Biochemist: How does a nanobody grip a surface where an exposed tryptophan and several isoleucines lie among acidic side chains? It has to cover the greasy parts without stranding the charges. The target is an archaeal winged helix-turn-helix protein.

Target sequence: MKLTNEEILVIKGVGEEPGWIIGISSHINMNREEVERILQKFKELKLAQVDKDGIWTLTQKGEEIYTERF

Starting nanobody: QVKLEESGGGLVQAGGSLRLSCAASERTFDIRNMAWFRQAPGAEREFVAVIYWKSGSTYYADSVKGRFTISRDNAKVTVYLQMNNLKREDTAVYFCAVIVRRTSGGRYYYDYYWGQGTQVTVSS

In silico complex, binder last:
């Protein structure tokens, strides 16, 4: 799976600082709407997941990508 | 389970200051971050600030940048929110939250917990 530079940065953001989009987007200094778009793509690809309170975490596959790169 | 106890809320004049505290009941969890949220009547709960436990990095909602400071005491597993130059729009119930990570069967799981909230009221 080939990820863009922005997508790799979002993996880093969630892996380092799981939680709410405002914290993740601020951590990686990326536009909140762009981060949300990428996170929704990651949810479809089973790289990230979100619960009913809006908390984003990496899946096991997402954790593997994070650990490989960072 | 982690229990969170918030304190420090109250009534304050506009322009005044308050300091909130939130203590976690357990010290053995792998804490990832602690955060403050707030909810005004009839509104959705909104993010205020977060501190990441390992790095100590902090992030703020735009509406509070420069006025609020989140900090921590690692030994007490306690997070603080120093609120300065308070405005009427800061009136809300403030909630503490924590995200912890568990490892089970070689896999990571994330749990989160909310406090009961503490009322902050800013009068004109």

Structural biologist: Every structure and outcome we discuss is a model's prediction, and none is an experimental measurement. Numbering is sequential along each chain, with no antibody scheme.

Biochemist: What happens with Ile99→Glu and Gly106→Ile in CDR3? Ile99 rests on the target's Pro18, Trp20 and Ile55, while Gly106 has no steady partner.

Structural biologist: The pair is predicted to be damaging, and no reliable pose emerges. A carboxylate probably suits that nonpolar patch poorly, though Ile106 may share the blame.

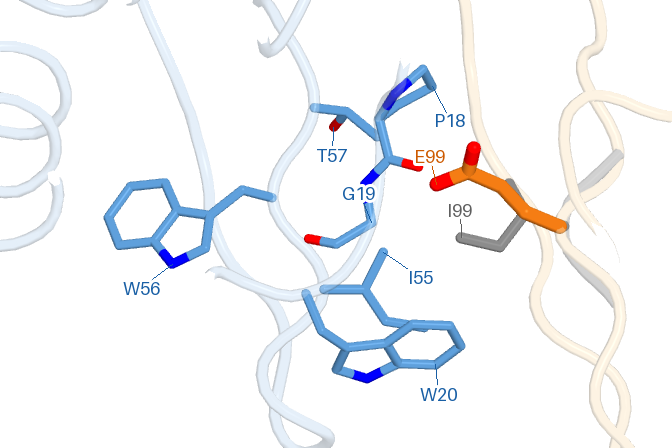
Ile99→Glu on the earlier pose near Pro18, Trp20 and Ile55, with the old side chain gray, the new one orange and target residues blue. Throughout, dashed lines are the polar contacts of just the one model drawn; only those that persist from model to model count as bonds in the text.

Biochemist: And Tyr59→Leu with Tyr108→Asn? Tyr59 in CDR2 touches the target's Ser26. Tyr108 in CDR3 lies against Glu63 and hydrogen-bonds through its backbone to Gln60.

Structural biologist: The calculation disfavors this variant and cannot place it convincingly. Losing either ring's broad surface could be responsible.

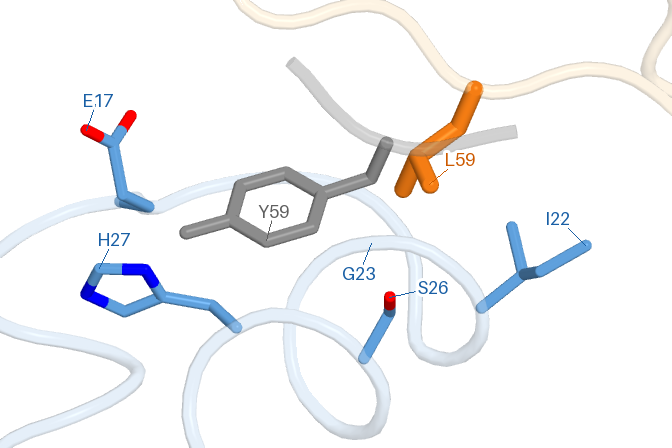
Tyr59→Leu beside the target's Ile22, Ser26 and His27.

Biochemist: What about Tyr52→Arg and Tyr110→Arg? Tyr52 in CDR2 meets the target's Glu17. Tyr110 in CDR3 covers Pro18 and Thr57 and hydrogen-bonds to Glu63.

Structural biologist: The predicted effect is negative, again without a trustworthy pose. Nearby glutamates apparently do not make up for the lost rings.

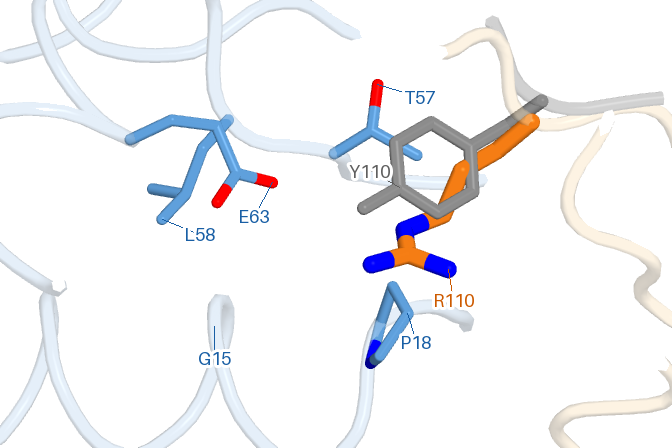
Tyr110→Arg on the earlier pose near the target's Pro18, Thr57 and Glu63.

Biochemist: Take Ala35→Tyr with Tyr112→Lys. Ala35 in CDR1 touches the target's Trp20, and Tyr112 in CDR3 contacts Ile55 and hydrogen-bonds to Asp51.

Structural biologist: These are predicted to be tolerated, with no clear gain, so the start remains the running best. Tyr35 keeps the Trp20 contact and hydrogen-bonds to its backbone. Lys112 still touches Ile55 and forms salt bridges with Asp51 and Asp53. The cost of removing water from those charges may offset their attraction.

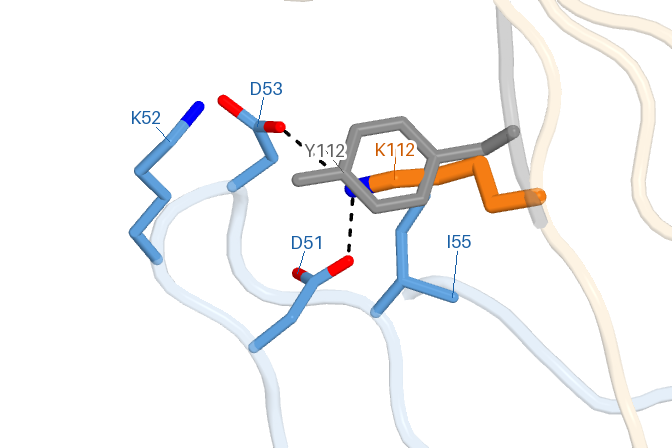
Tyr112→Lys beside the target's Asp51, Asp53 and Ile55.

Biochemist: How do Asn33→Gln and Tyr52→Ile fare? Asn33 in CDR1 hydrogen-bonds to the backbone of the target's Pro18, and Tyr52 leans on Glu17.

Structural biologist: This variant is predicted to be advantageous and becomes the running best. The pose shifts, with Gln33 against Trp20 and Ile52 just grazing Gly23. The binder's Arg32 trades Pro18 for a salt bridge with Glu17, Tyr59 reaches Ile22, and CDR3 lets go of Gln60. The new seating may explain the gain, but neither mutation is isolated.

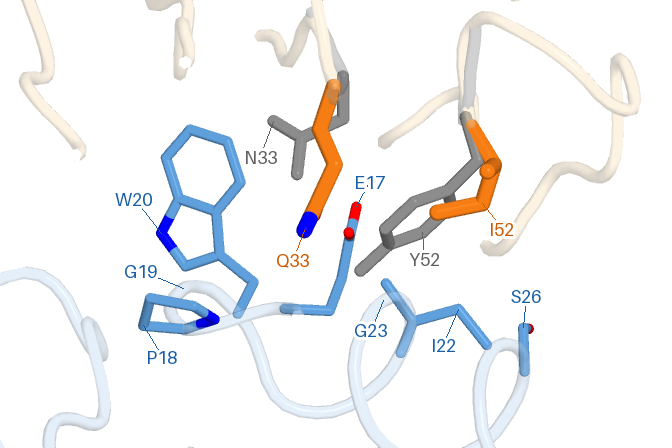
Asn33→Gln and Tyr52→Ile near the target's Pro18, Trp20 and Gly23, with the old binder laid onto the new pose.

Biochemist: From there, what of Tyr59→Lys and Val98→Leu? Tyr59 now rests on the target's Ile22, and Val98 in CDR3 has no stable contact.

Structural biologist: The calculation strongly disfavors them and finds no dependable pose. Lysine may sit badly beside nonpolar Ile22, with the target's own Arg32 nearby.

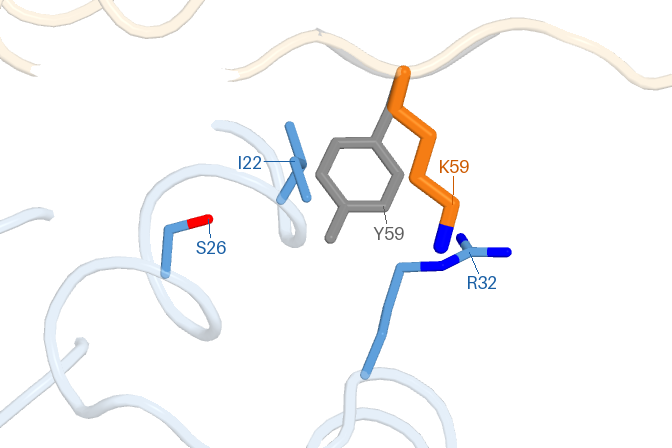
Tyr59→Lys on the earlier pose near the target's Ile22, Ser26 and Arg32.

Biochemist: Suppose Tyr59→Leu comes with Ala97→Leu in CDR3, where the old residues touch the target's Ile22 and Trp20, respectively.

Structural biologist: The predicted effect is negative. Both leucines keep those partners, but the binder's Gln33 and Ile99 lose Trp20. Extra bulk at 97 may crowd them away.

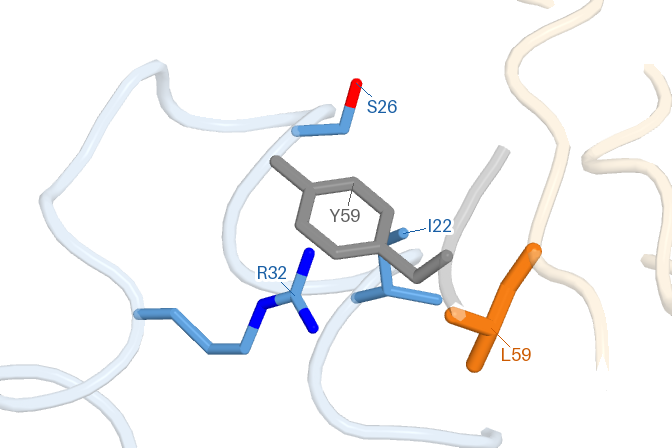
Tyr59→Leu beside the target's Ile22, Ser26 and Arg32.

Biochemist: And Tyr59→Asn, again at the Ile22 contact, together with Val98→Leu?

Structural biologist: That is predicted to be tolerated, leaving the running best unchanged. Asn59 stays on Ile22, Leu98 brushes Trp20, and Gln33 gains a hydrogen bond to the Trp20 backbone. Since Leu98 is acceptable here, Lys59 looks like the earlier culprit.

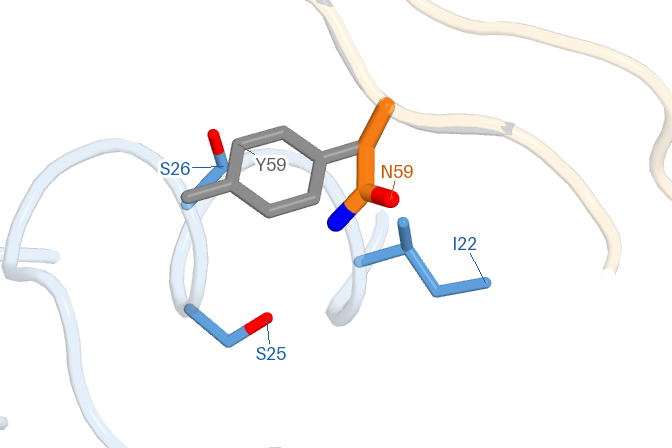
Tyr59→Asn near the target's Ile22 and Ser26, with the old binder laid onto the new pose.

Biochemist: What does Arg32→His do alone? This CDR1 arginine forms the salt bridge with the target's Glu17.

Structural biologist: It is predicted to be damaging, and the pose becomes uncertain. Histidine is shorter and mostly neutral, so it probably cannot sustain that pairing.

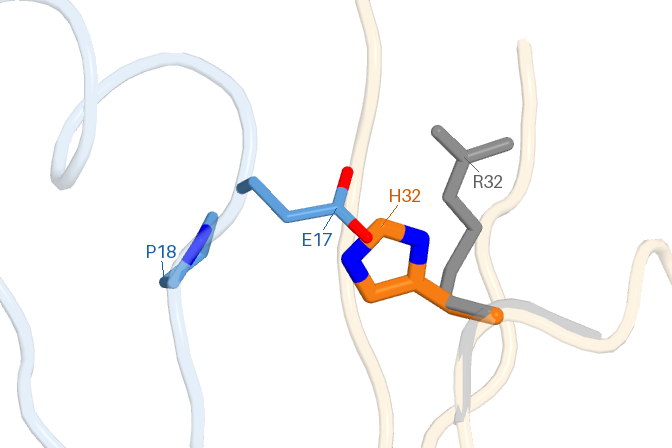
The binder's Arg32→His on the earlier pose near the target's Glu17 and Pro18.

Biochemist: What about Ile52→Tyr, restoring the original residue where isoleucine only skims the target's Gly23?

Structural biologist: The calculation favors it, making it the running best. Tyr52 contacts Glu17 and His27 and hydrogen-bonds to the Gly23 backbone, which likely outweighs a few contacts lost at Trp20 and Ile22. Only Gln33 now differs from the start, so it accounts for the progress.

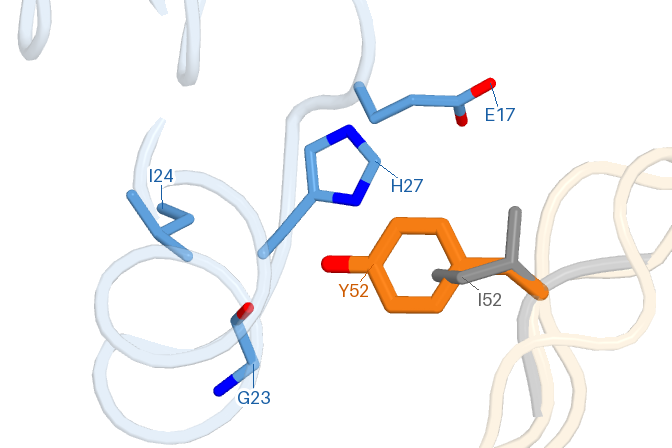
Ile52→Tyr near the target's Glu17, Gly23 and His27, with the old binder laid onto the new pose.

Biochemist: Consider Asp111→Asn and Tyr112→Val in CDR3. Asp111 has no steady partner, and Tyr112 touches the target's Ile55.

Structural biologist: The predicted effect is strongly positive, and both enter the running best. Val112 fits against Trp20, Asp53 and Ile55, while Ile99 gains Ile55 and Tyr59 hydrogen-bonds to His27. Asn111 makes no lasting contact. Compact valine may allow closer packing, and shedding a negative charge may help near an acidic surface, but their shares are unknown.

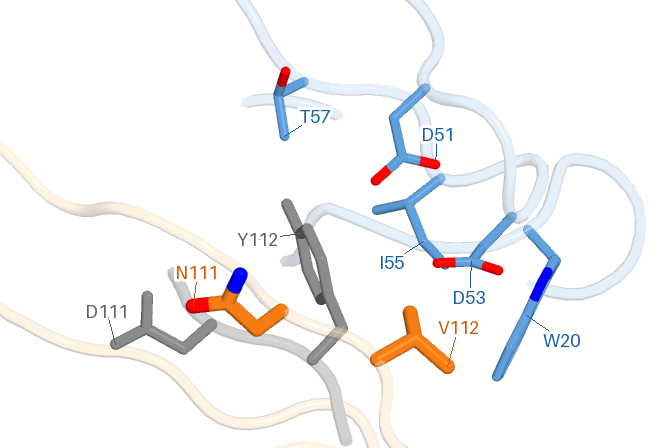
Tyr112→Val and Asp111→Asn near the target's Trp20, Asp53 and Ile55.

Biochemist: How about Tyr110→Leu, where the ring covers the target's Pro18 and Thr57?

Structural biologist: It is disfavored by the calculation. Leucine keeps both partners, but Val112 slips off Trp20. Tyrosine may cover the proline better and help position the loop.

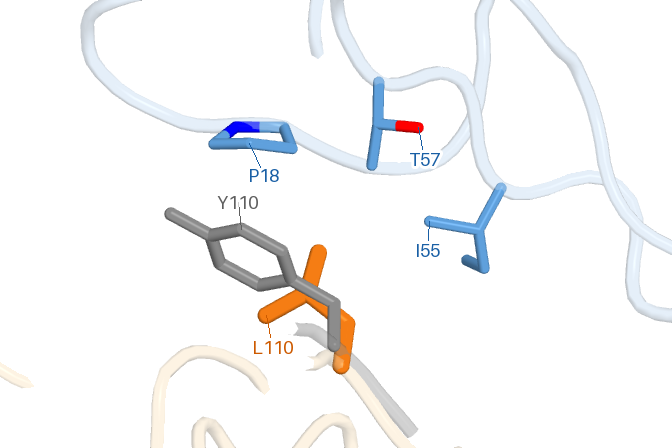
Tyr110→Leu beside the target's Pro18, Ile55 and Thr57.

Biochemist: And Phe29→Val in CDR1 with Arg102→Tyr in CDR3? Neither old residue consistently touches the target.

Structural biologist: They are predicted to be tolerated but are not carried forward. Neither replacement engages the target. Val112 loses Trp20 here too, so that loss alone need not be costly.

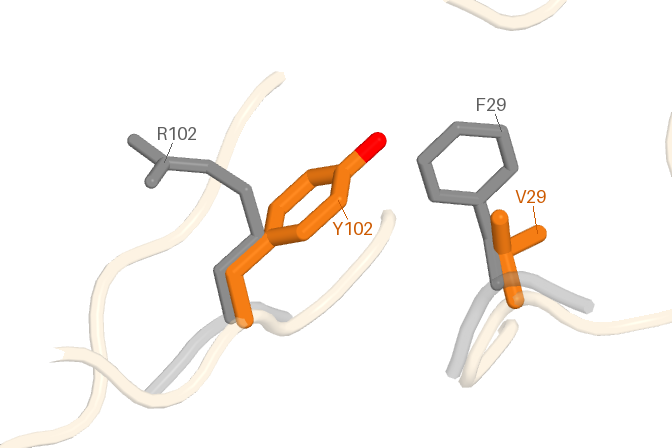
Phe29→Val and Arg102→Tyr, with no target residue close enough to draw.

Biochemist: What of Tyr59→Ser and Arg107→Asn? Tyr59 lies on the target's Ser26 and hydrogen-bonds to His27, while Arg107 in CDR3 grazes Gln60.

Structural biologist: The pair is predicted to be damaging. Ser59 hydrogen-bonds to Ser26 but loses His27, and Asn107 has no partner. The target's Arg32 pairs with the binder's Asp62 but also nears the like-charged Lys65. Serine's shorter reach may contribute.

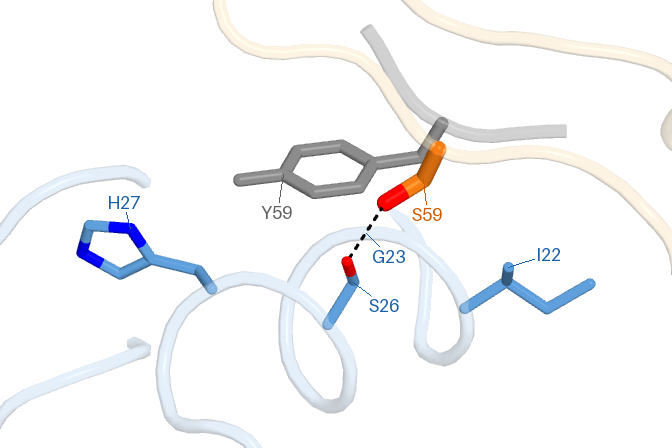
Tyr59→Ser beside the target's Ile22, Ser26 and His27.

Biochemist: Take Tyr52→Arg with Ile99→Leu. Tyr52 contacts the target's Glu17 and bonds to the Gly23 backbone, and Ile99 touches Trp20 and Ile55.

Structural biologist: The predicted effect is negative. Arg52 keeps the backbone bond and forms a salt bridge with Glu17, and Leu99 retains both partners. However, the binder's Arg32 stops packing against Glu17, and Tyr59 loses His27. The arginines may compete for one carboxylate, or leucine's shape may fit less well.

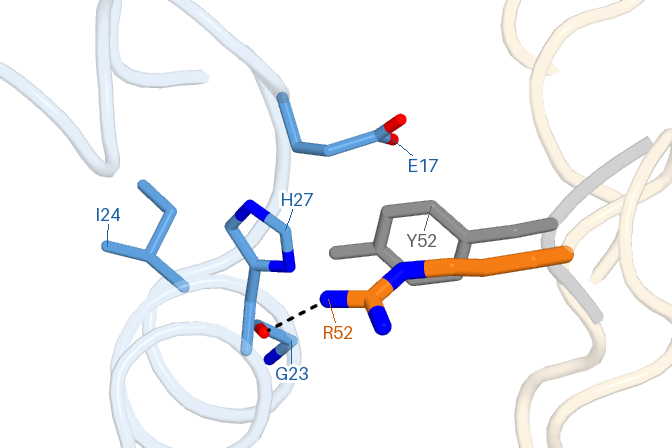
Tyr52→Arg beside the target's Glu17, Gly23 and His27.

Biochemist: And Gln33→Tyr with Tyr52→Asn? The old residues hydrogen-bond to the target's backbone at Pro18 and Gly23, respectively.

Structural biologist: These are predicted to be severely damaging, with no credible pose. A ring at 33 may crowd the target's loop, while asparagine at 52 may fall short of Gly23.

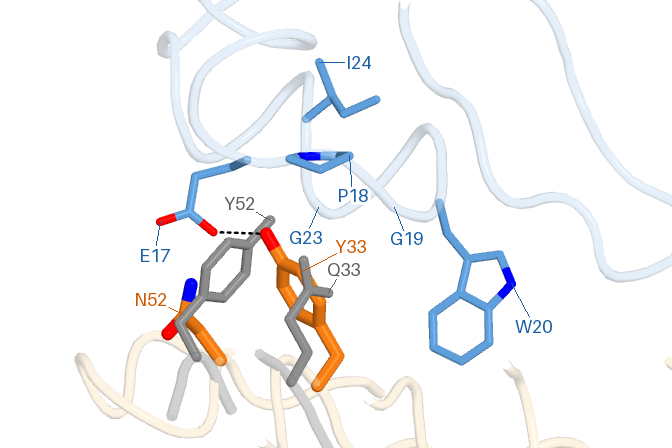
Gln33→Tyr and Tyr52→Asn on the earlier pose near the target's Glu17, Pro18 and Gly23.

Biochemist: What about Ala35→Val and Tyr110→Phe? Ala35 touches the target's Trp20, and Tyr110 spans Pro18 and Thr57.

Structural biologist: The calculation strongly disfavors this variant. Val35 keeps Trp20, but Phe110 loses Thr57, Ala97 leaves Trp20, and Val112 leaves Asp53. Valine's branching or the missing hydroxyl could be responsible. Bulk alone at 35 is a weak explanation, since tyrosine was accommodated earlier.

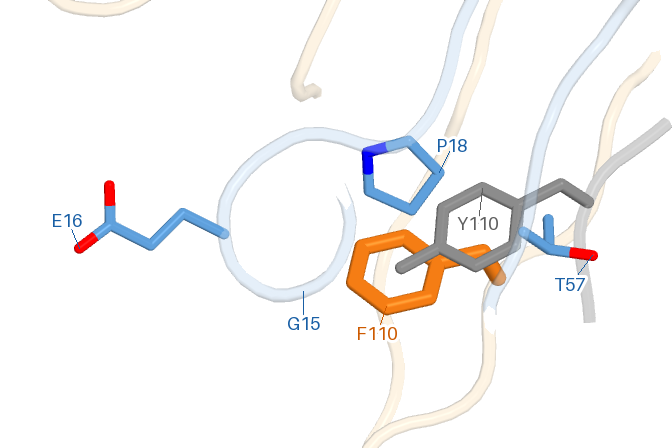
Tyr110→Phe beside the target's Pro18 and Thr57.

Biochemist: Which design comes out best overall?

Structural biologist: The one carrying Asn33→Gln, Asp111→Asn and Tyr112→Val. The calculation favors it strongly over the start and is confident of its interface.

Final nanobody: QVKLEESGGGLVQAGGSLRLSCAASERTFDIRQMAWFRQAPGAEREFVAVIYWKSGSTYYADSVKGRFTISRDNAKVTVYLQMNNLKREDTAVYFCAVIVRRTSGGRYYYNVYWGQGTQVTVSS

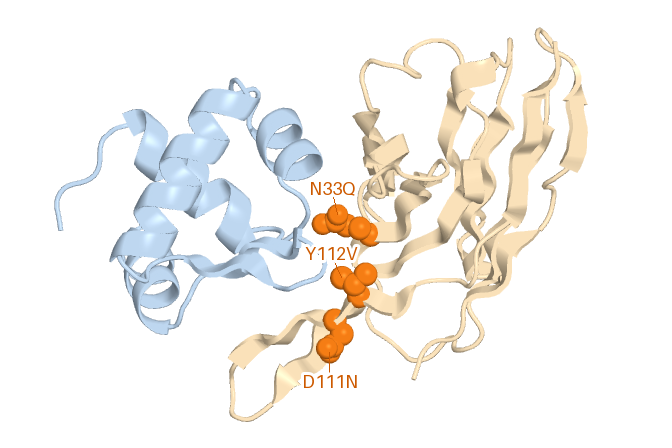
The final complex, with the target pale blue, the binder pale orange and side chains that differ from the start as orange spheres.

Biochemist: So what does this target want from a binder?

Structural biologist: The predictions favor a nonpolar cradle for its Trp20, built from the binder's Ala35, Phe37, Ala97, Ile99 and Val112, with Ile99 and Val112 also covering Ile55 and Phe47 covering Ile22. Around that, they favor arginine at 32 for Glu17 and glutamine at 33 for the Pro18 backbone. Tyrosine suits 52 for the Gly23 backbone, 110 for Pro18 and Thr57, and 59 for Ser26 and His27, although asparagine was tolerated there in an earlier pose. Neutral Asn111 accompanies Val112.

The predictions argue against shortening Arg32 to histidine or replacing Tyr52 or Tyr110 with aliphatic residues. More tentatively, since these changes came in pairs, they discourage an acid at 99, lysine at 59, bulk at 97 and extra arginines facing the glutamates.